# Changing a minibinder against an ABC transporter permease

A phenylalanine on a β-strand marks this site on a gammaproteobacterial ABC transporter permease, offering both a ring to pack against and a backbone to pair with.

Target: MPGYPPDPNPNTMGSELVQLRADYPQLVGTRFMPTAATVRQGAQATSEELGAVDPNFFDLMQFPAIEGDPARTVADPNGLVITQRAARKYFGSQPAIGQTLQLAINGAVYPYRVGAVLRDMPDNVTFKDEMFAQLVRARFGN

Starting 65-residue minibinder: LFNEEELKKHNIVPIPPLKDGIPYYIKISDADPKDDYKVKELADKIVEITIGNRKIPVDLRDFEN

The predicted pose of the binder on its target:
């Protein structure tokens, strides 16, 4: 419990309260690496910015999902989270969950399966990434 | 990059990529979103976050896989 001493016991107060952990806040860190990806769909190739993220990213960043579970999706190295805009762009009115996209990343092509669709953000707050996937070192590290 | 206003709303401090590094985002769960922050590099992969009247040393390697 950061910032507060425990209820004192006079016999133990000086050793437990102050010196060990009281001043450190709870910190949680995550990585987000924007990277270029090309979505290949038959003869079409479309450039996208892909957010390569740690599996805990959606635990920290609470984006409302209209379908699926973003946190569970990025726990899978081939899971893909997309926005409503990207879902309409690539799948039209068809359900996006369970669909596969071929993503070219750093010269290699990987199959990604859509596991979640995020609600589009309001106009006054904008993320540029339309897609999010697990940061897999072999794919994104070069 | 994420919008700075959105990051402050969620108590998230962006750490710019250090030499040959990846951007990190650090959530400080008990921060006041009104407090400004600043980040100072102390050493390779070690930063100091100043927020309000607190100075918090962070080893970024704690958040790597």
């Amino acid at each position: 419990m950061p910032g507060y001493p425990p209820d004192p016991n006079p016999n133990t107060m000086g050793s437990e309260l102050v010196q060990l952990r009281a001043d450190y806040p709870q910190l949680v860190g995550t990585r987000f690496m924007p990277t270029a990806a090309t979505v290949r769909q038959g003869a079409q190739a479309t450039s996208e910015e892909l957010g390569a993220v740690d599996p805990n990213f959606f635990d920290l960043m609470q984006f409302p999902a209209i379908e699926g579970d973003p946190a569970r999706t990025v726990a899978d190295p081939n899971g893909l989270v997309i926005t409503q805009r990207a879902a309409r762009k690539y799948f039209g009115s068809q359900p996006a969950i369970g669909q596969t996209l071929q993503l070219a990343i750093n010269g290699a092509v990987y199959p990604y399966r859509v596991g979640a669709v995020l609600r589009d953000m309001p106009d006054n707050v904008t993320f540029k990434d339309e897609m999010f996937a697990q940061l897999v070192r072999a794919r994104f590290g070069n | 990059l994420f919008n700075e206003e959105e990051l402050k709303k969620h108590n998230i401090v962006p750490i710019p990529p250090l030499k040959d590094g990846i951007p990190y985002y650090i959530k400080i769960s008990d921060a006041d979103p009104k407090d400004d922050y600043k980040v100072k590099e102390l050493a390779d992969k070690i930063v100091e976050i100043t927020i309000g009247n607190r100075k918090i040393p962070v080893d970024l390697r704690d958040f790597e896989n």

All structures and binding outcomes here are computed, and none has been measured.

That phenylalanine is target F32. The binder's second strand runs alongside it, with Y25 and K27 forming backbone hydrogen bonds to target T30 and V28. Each variant is compared with the working design, the best so far.

## F2R+E6K

Q: Is F2R+E6K worth pursuing for binding?

A: Not for binding, which is predicted to stay level. Binder loop position 2 loses its packing against target F32, F57, M61 and F63, while helix position 6 remains peripheral. Binder I22 gains target N142. The contacts don't explain this tolerance.

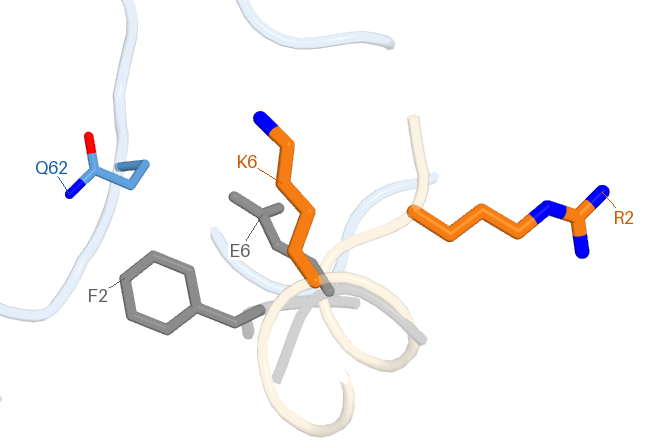
F2R+E6K near target Q62, with old side chains gray, new ones orange and target residues blue. Here and below, any dashes link polar atoms that lie close in one sampled model; the description keeps to bonds found in a majority of the models.

## P57A

Q: What is the verdict on P57A: tighter, looser or the same?

A: About the same, by prediction. In the binder's fifth strand, proline grazes target Y24, whereas alanine meets target L17 in a shifted pose. The starting design stays.

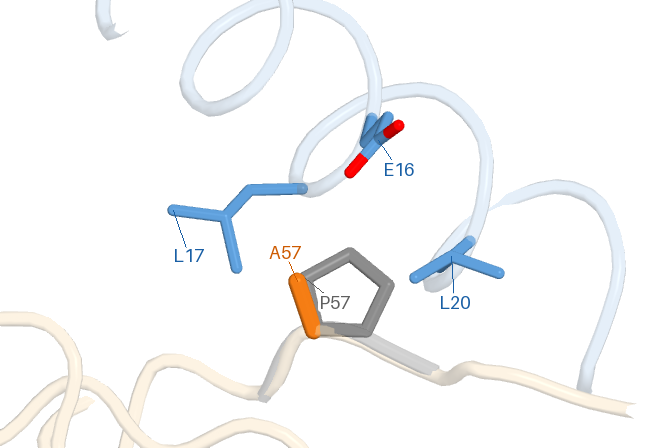
P57A with target E16, L17 and L20.

## F2Q+Y24F

Q: How would binding shift with F2Q+Y24F?

A: It is predicted to strengthen, and this becomes the working design. Of the old ring's partners, binder Q2 keeps only target F63, but adds a backbone hydrogen bond with target T126. Binder F24 still lies against target R31.

The pose shifts, bringing binder L1, P23 and Y25 against target Q62, P34 and F127, respectively. Neither change can be credited alone.

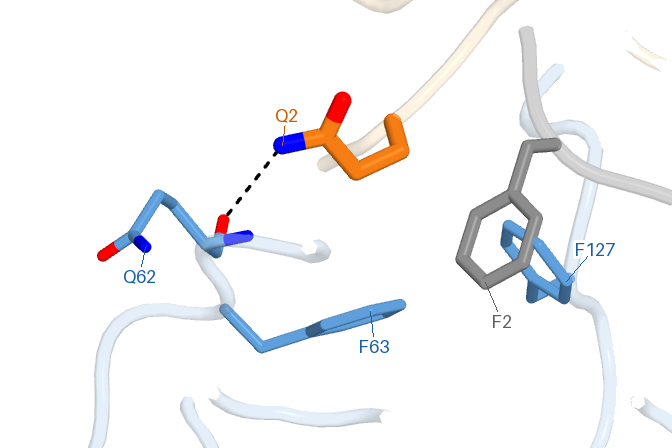
F2Q with target Q62, F63 and F127.

## L1K

Q: How does L1K change binding?

A: It erodes predicted binding, so leucine stays. The binder's first residue leaves target Q62 and the pose moves. Binder N3 replaces Q2 in bonding to target T126, while contacts with target P34 and R21 disappear. A charge may suit this largely nonpolar neighborhood poorly.

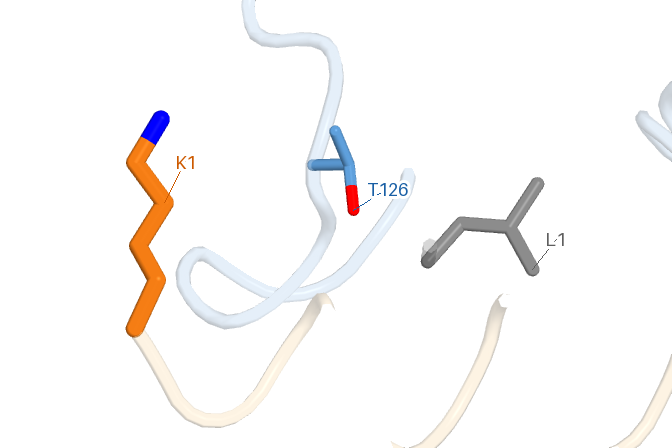
L1K with target T126.

## N53M

Q: Is binding preserved, improved or reduced following N53M?

A: Greatly reduced in the prediction, with no reliable bound arrangement. Binder N53 sits in a loop without lasting target contact, so the contacts offer no explanation. Asparagine stays.

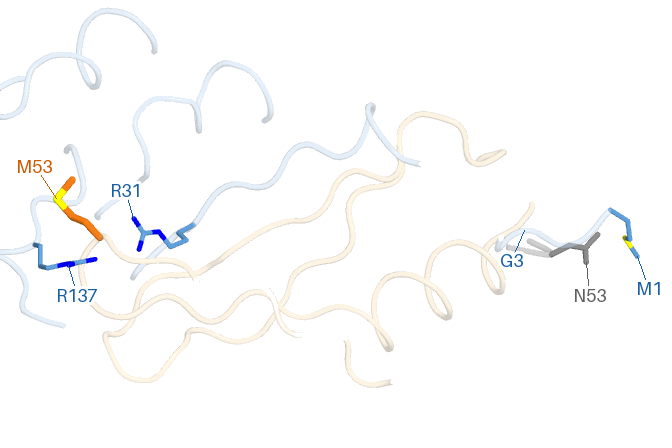
N53M with target M1, G3, R31 and R137.

## F24I

Q: Could you tell me whether F24I tends to improve or spoil binding?

A: It seems to do neither in the model. The binder's second-strand ring rests on target R31, while isoleucine only brushes T30 and R31. Binder E64 gains a hydrogen bond to that arginine, perhaps compensating, and binder F63 loses target V28.

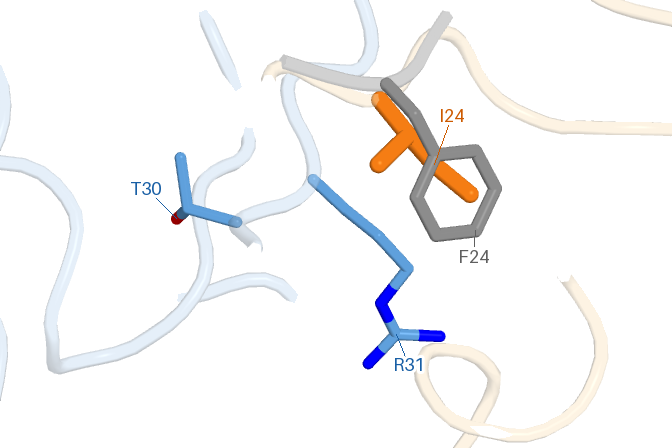
F24I with target T30 and R31.

## N53K

Q: Is N53K worth pursuing?

A: Not for binding, which is computed to be about unchanged. Neither residue holds on to the target, and contacts with target L20, R21 and Y24 lapse elsewhere. Since lysine is tolerated and methionine is not, this binder loop may prefer polar residues.

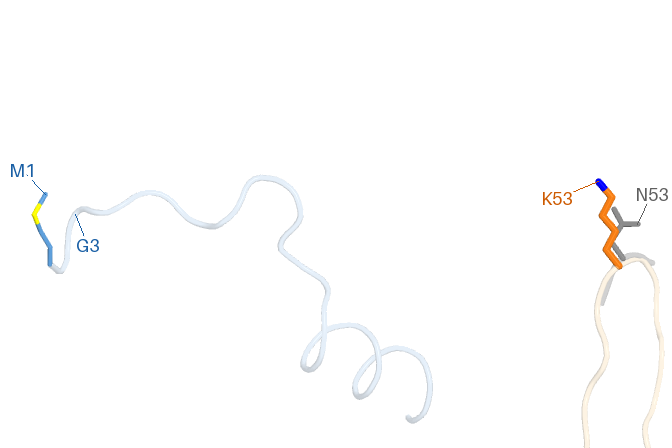
N53K with target M1 and G3.

## F63M

Q: Tighter, looser or the same with F63M?

A: Much the same, as modelled. This binder loop residue keeps target L27 and G29 and trades V28 for R21, while binder L1 loses target Q62. A flexible nonpolar chain apparently substitutes for the ring.

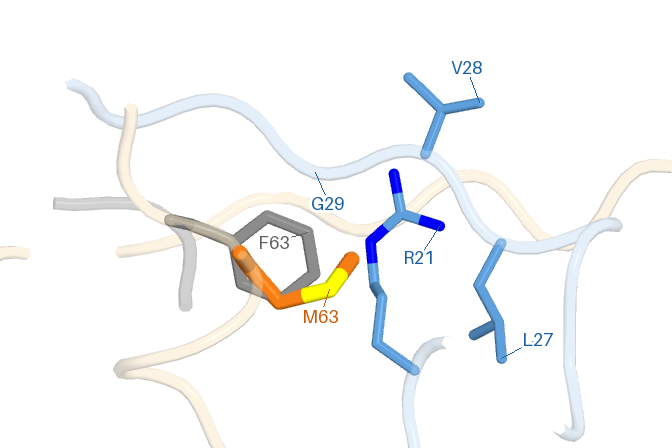
F63M with target R21, L27, V28 and G29.

## Y25P

Q: How would binding shift if the binder took on Y25P?

A: It is expected to weaken sharply, and no dependable pose emerges. Binder Y25 pairs with the backbone of target T30 and nestles against F32, M61 and F127. Proline lacks both the amide hydrogen and the aromatic ring, so it probably disrupts pairing and packing together.

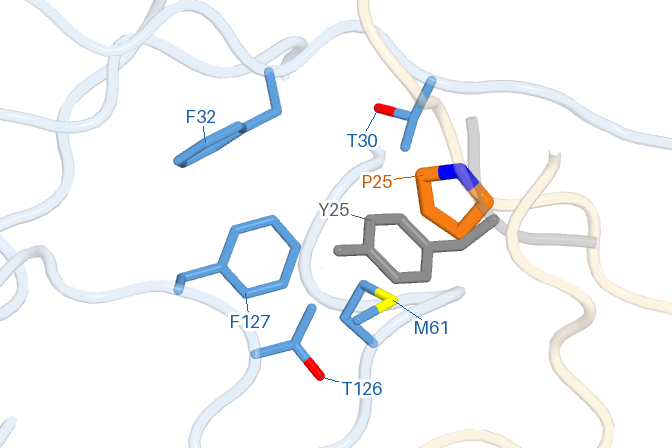
Y25P with target T30, F32, M61, T126 and F127.

## I56L

Q: Briefly, what does I56L do to binding?

A: It leaves predicted binding about as is. Both isomers lean on target Y24 from the binder's fifth strand, suggesting that branching matters little. A new hydrogen bond from binder E4 to target T126 brings no evident benefit.

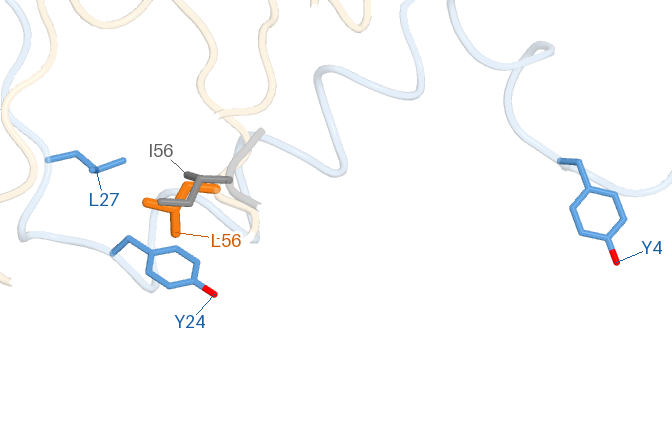
I56L with target Y4, Y24 and L27.

## Y25W

Q: Does Y25W preserve, improve or reduce binding?

A: It reduces modelled binding, so tyrosine stays. Tryptophan keeps the bond to target T30 and contact with M61 and F127, but exchanges F32 for T126. Binder P23 also loses target P34. The larger ring probably fits this patch less well.

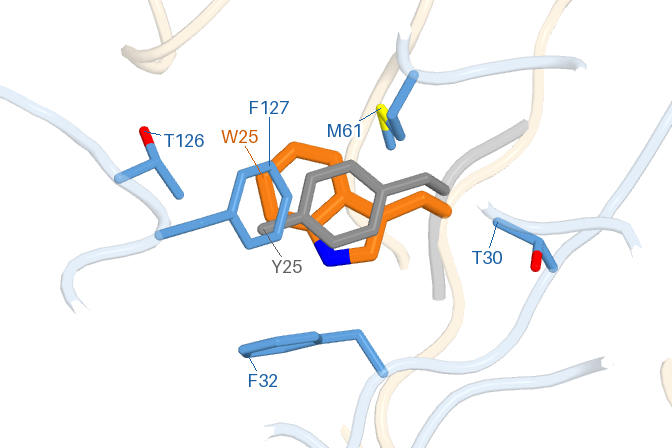
Y25W with target T30, F32, M61, T126 and F127.

## N65H

Q: Would you say N65H tends to improve or spoil binding?

A: Neither, the prediction suggests. The binder's last residue skims target R31 and R137 before the change, and R31 and D54 after it. Such light contact probably contributes little.

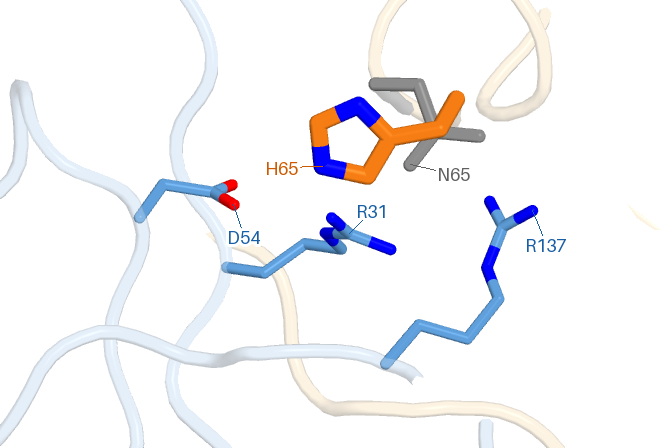
N65H with target R31, D54 and R137.

## S29A

Q: Is the S29A variant worth pursuing?

A: Not for binding, which is expected to hold steady. Just past the binder's second strand, either residue only grazes target Q26, so the hydroxyl seems dispensable here. Contacts with target L20 and R21 drop away elsewhere.

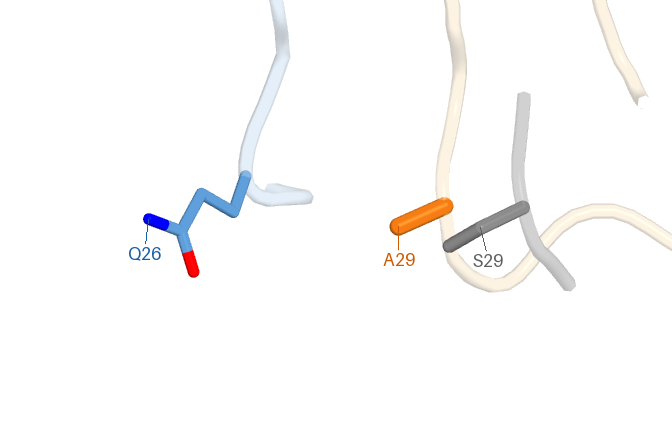
S29A with target Q26.

## I56Y

Q: What is the verdict on I56Y?

A: About the same predicted binding. Binder position 56 moves from target Y24 to L27, while binder I22 gains target N142 and binder K27 loses target L60. The extra bulk seems merely to redistribute contacts.

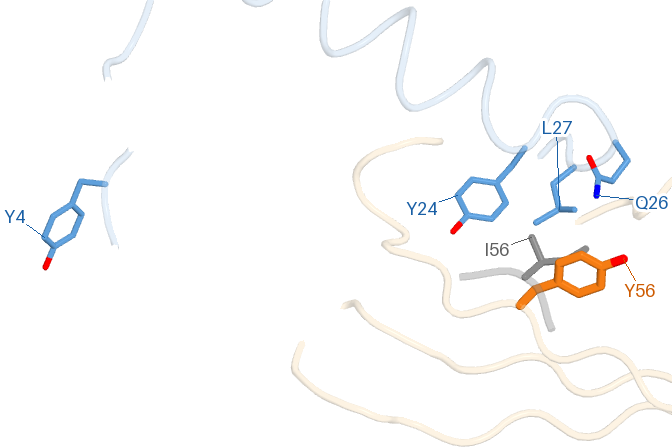
I56Y with target Y4, Y24, Q26 and L27.

## L1F+V58Q

Q: How would binding respond to L1F+V58Q?

A: It is predicted to weaken greatly, leaving no trustworthy pose. Beforehand, binder L1 rests on target Q62, and V58, in the fifth strand, brushes target L27. Terminal bulk or a polar strand residue could be responsible, but the two are not separated. Neither is kept.

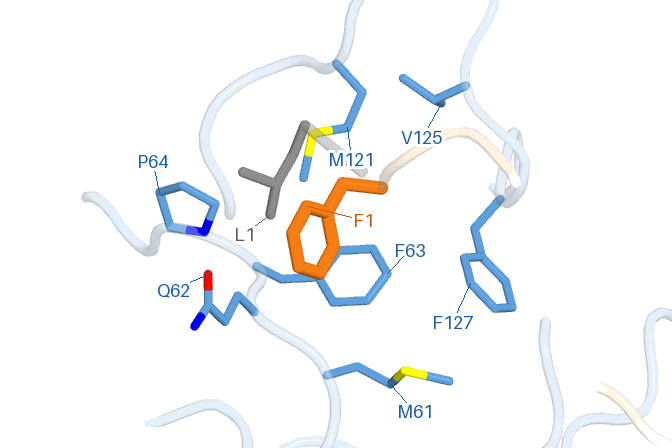
L1F with target M61, Q62, F63, P64, M121, V125 and F127.

## N11G

Q: In short, how does N11G change binding?

A: It boosts predicted binding and joins the working design. Neither residue in this binder loop steadily touches the target, so glycine may act by easing a turn. Binder I28 and I56 gain target P25, and binder S29 settles against target Q26, while contacts with target L20, R21 and Q62 go.

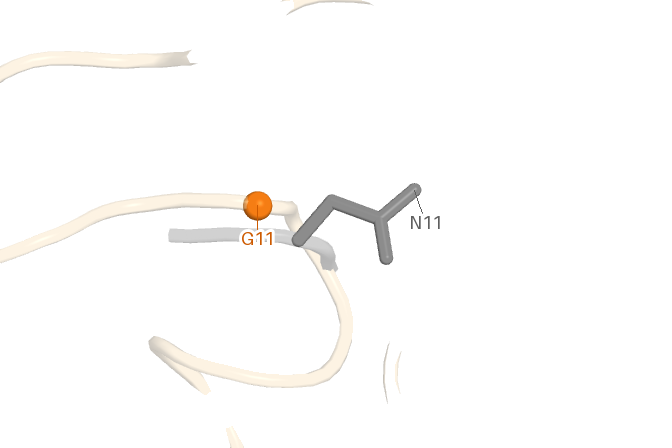
N11G, with no target residue near enough to draw.

## P23T

Q: Is binding preserved, improved or reduced following P23T?

A: Greatly improved in the prediction, and the change is carried forward. Binder position 23 keeps its backbone bond with target F32 but gives up P34, while binder P57 gains target Y24. These contacts alone hardly explain so large a gain. Threonine favors β-strands and restores an amide hydrogen, so it may steady the pairing strand.

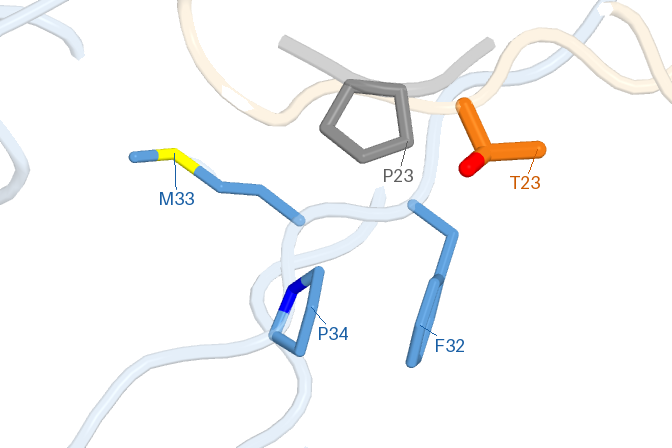
P23T with target F32, M33 and P34.

## L42V

Q: Could you say whether L42V tends to improve or spoil binding?

A: Seemingly neither, as computed, so leucine stays. This position in the binder's third strand has no lasting target contact either way. Elsewhere, binder Q2 gains target V125 but loses a hydrogen bond to T126, and binder P57 leaves target Y24.

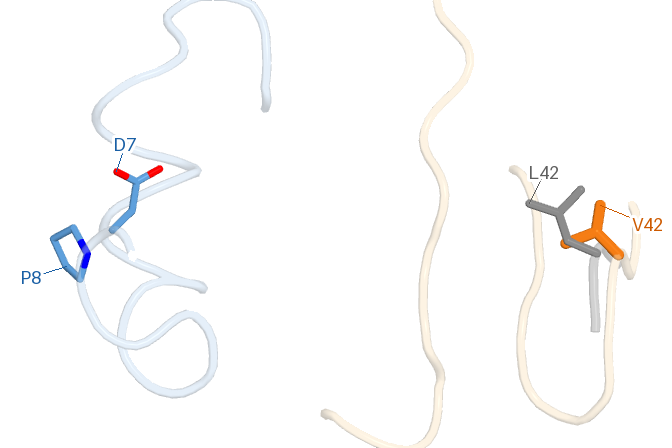
L42V with target D7 and P8.

## F2Q+N11G+P23T+Y24F

The best design carries these four changes and is predicted to bind far better than the start.

Final sequence: LQNEEELKKHGIVPIPPLKDGITFYIKISDADPKDDYKVKELADKIVEITIGNRKIPVDLRDFEN

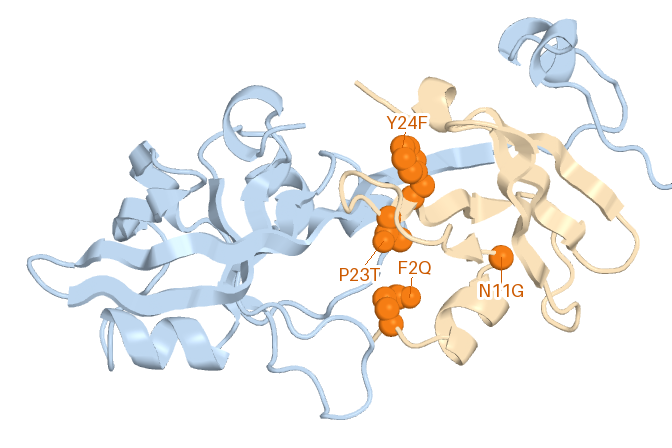
The final complex, with the target pale blue, the binder pale orange and the side chains from F2Q+N11G+P23T+Y24F as orange spheres.

## What this target wants

The predictions favor a binder strand whose residues 23, 25 and 27 pair with the backbone of target F32, T30 and V28. Threonine is preferred at 23, and tyrosine at 25, where it reaches target F32, M61 and F127.

Nonpolar binder side chains flank this strand: L7 and I12 meet target M61, while I26, I28, V58 and F63 gather around target L27. Leucine at 1, glycine at 11, and Q2 together with F24 are also favored. Binder positions 24, 56 and 63 accept other hydrophobic residues.

The predictions argue against proline at binder position 23 or 25, tryptophan at 25, lysine at 1, methionine at 53 and the L1F+V58Q pair.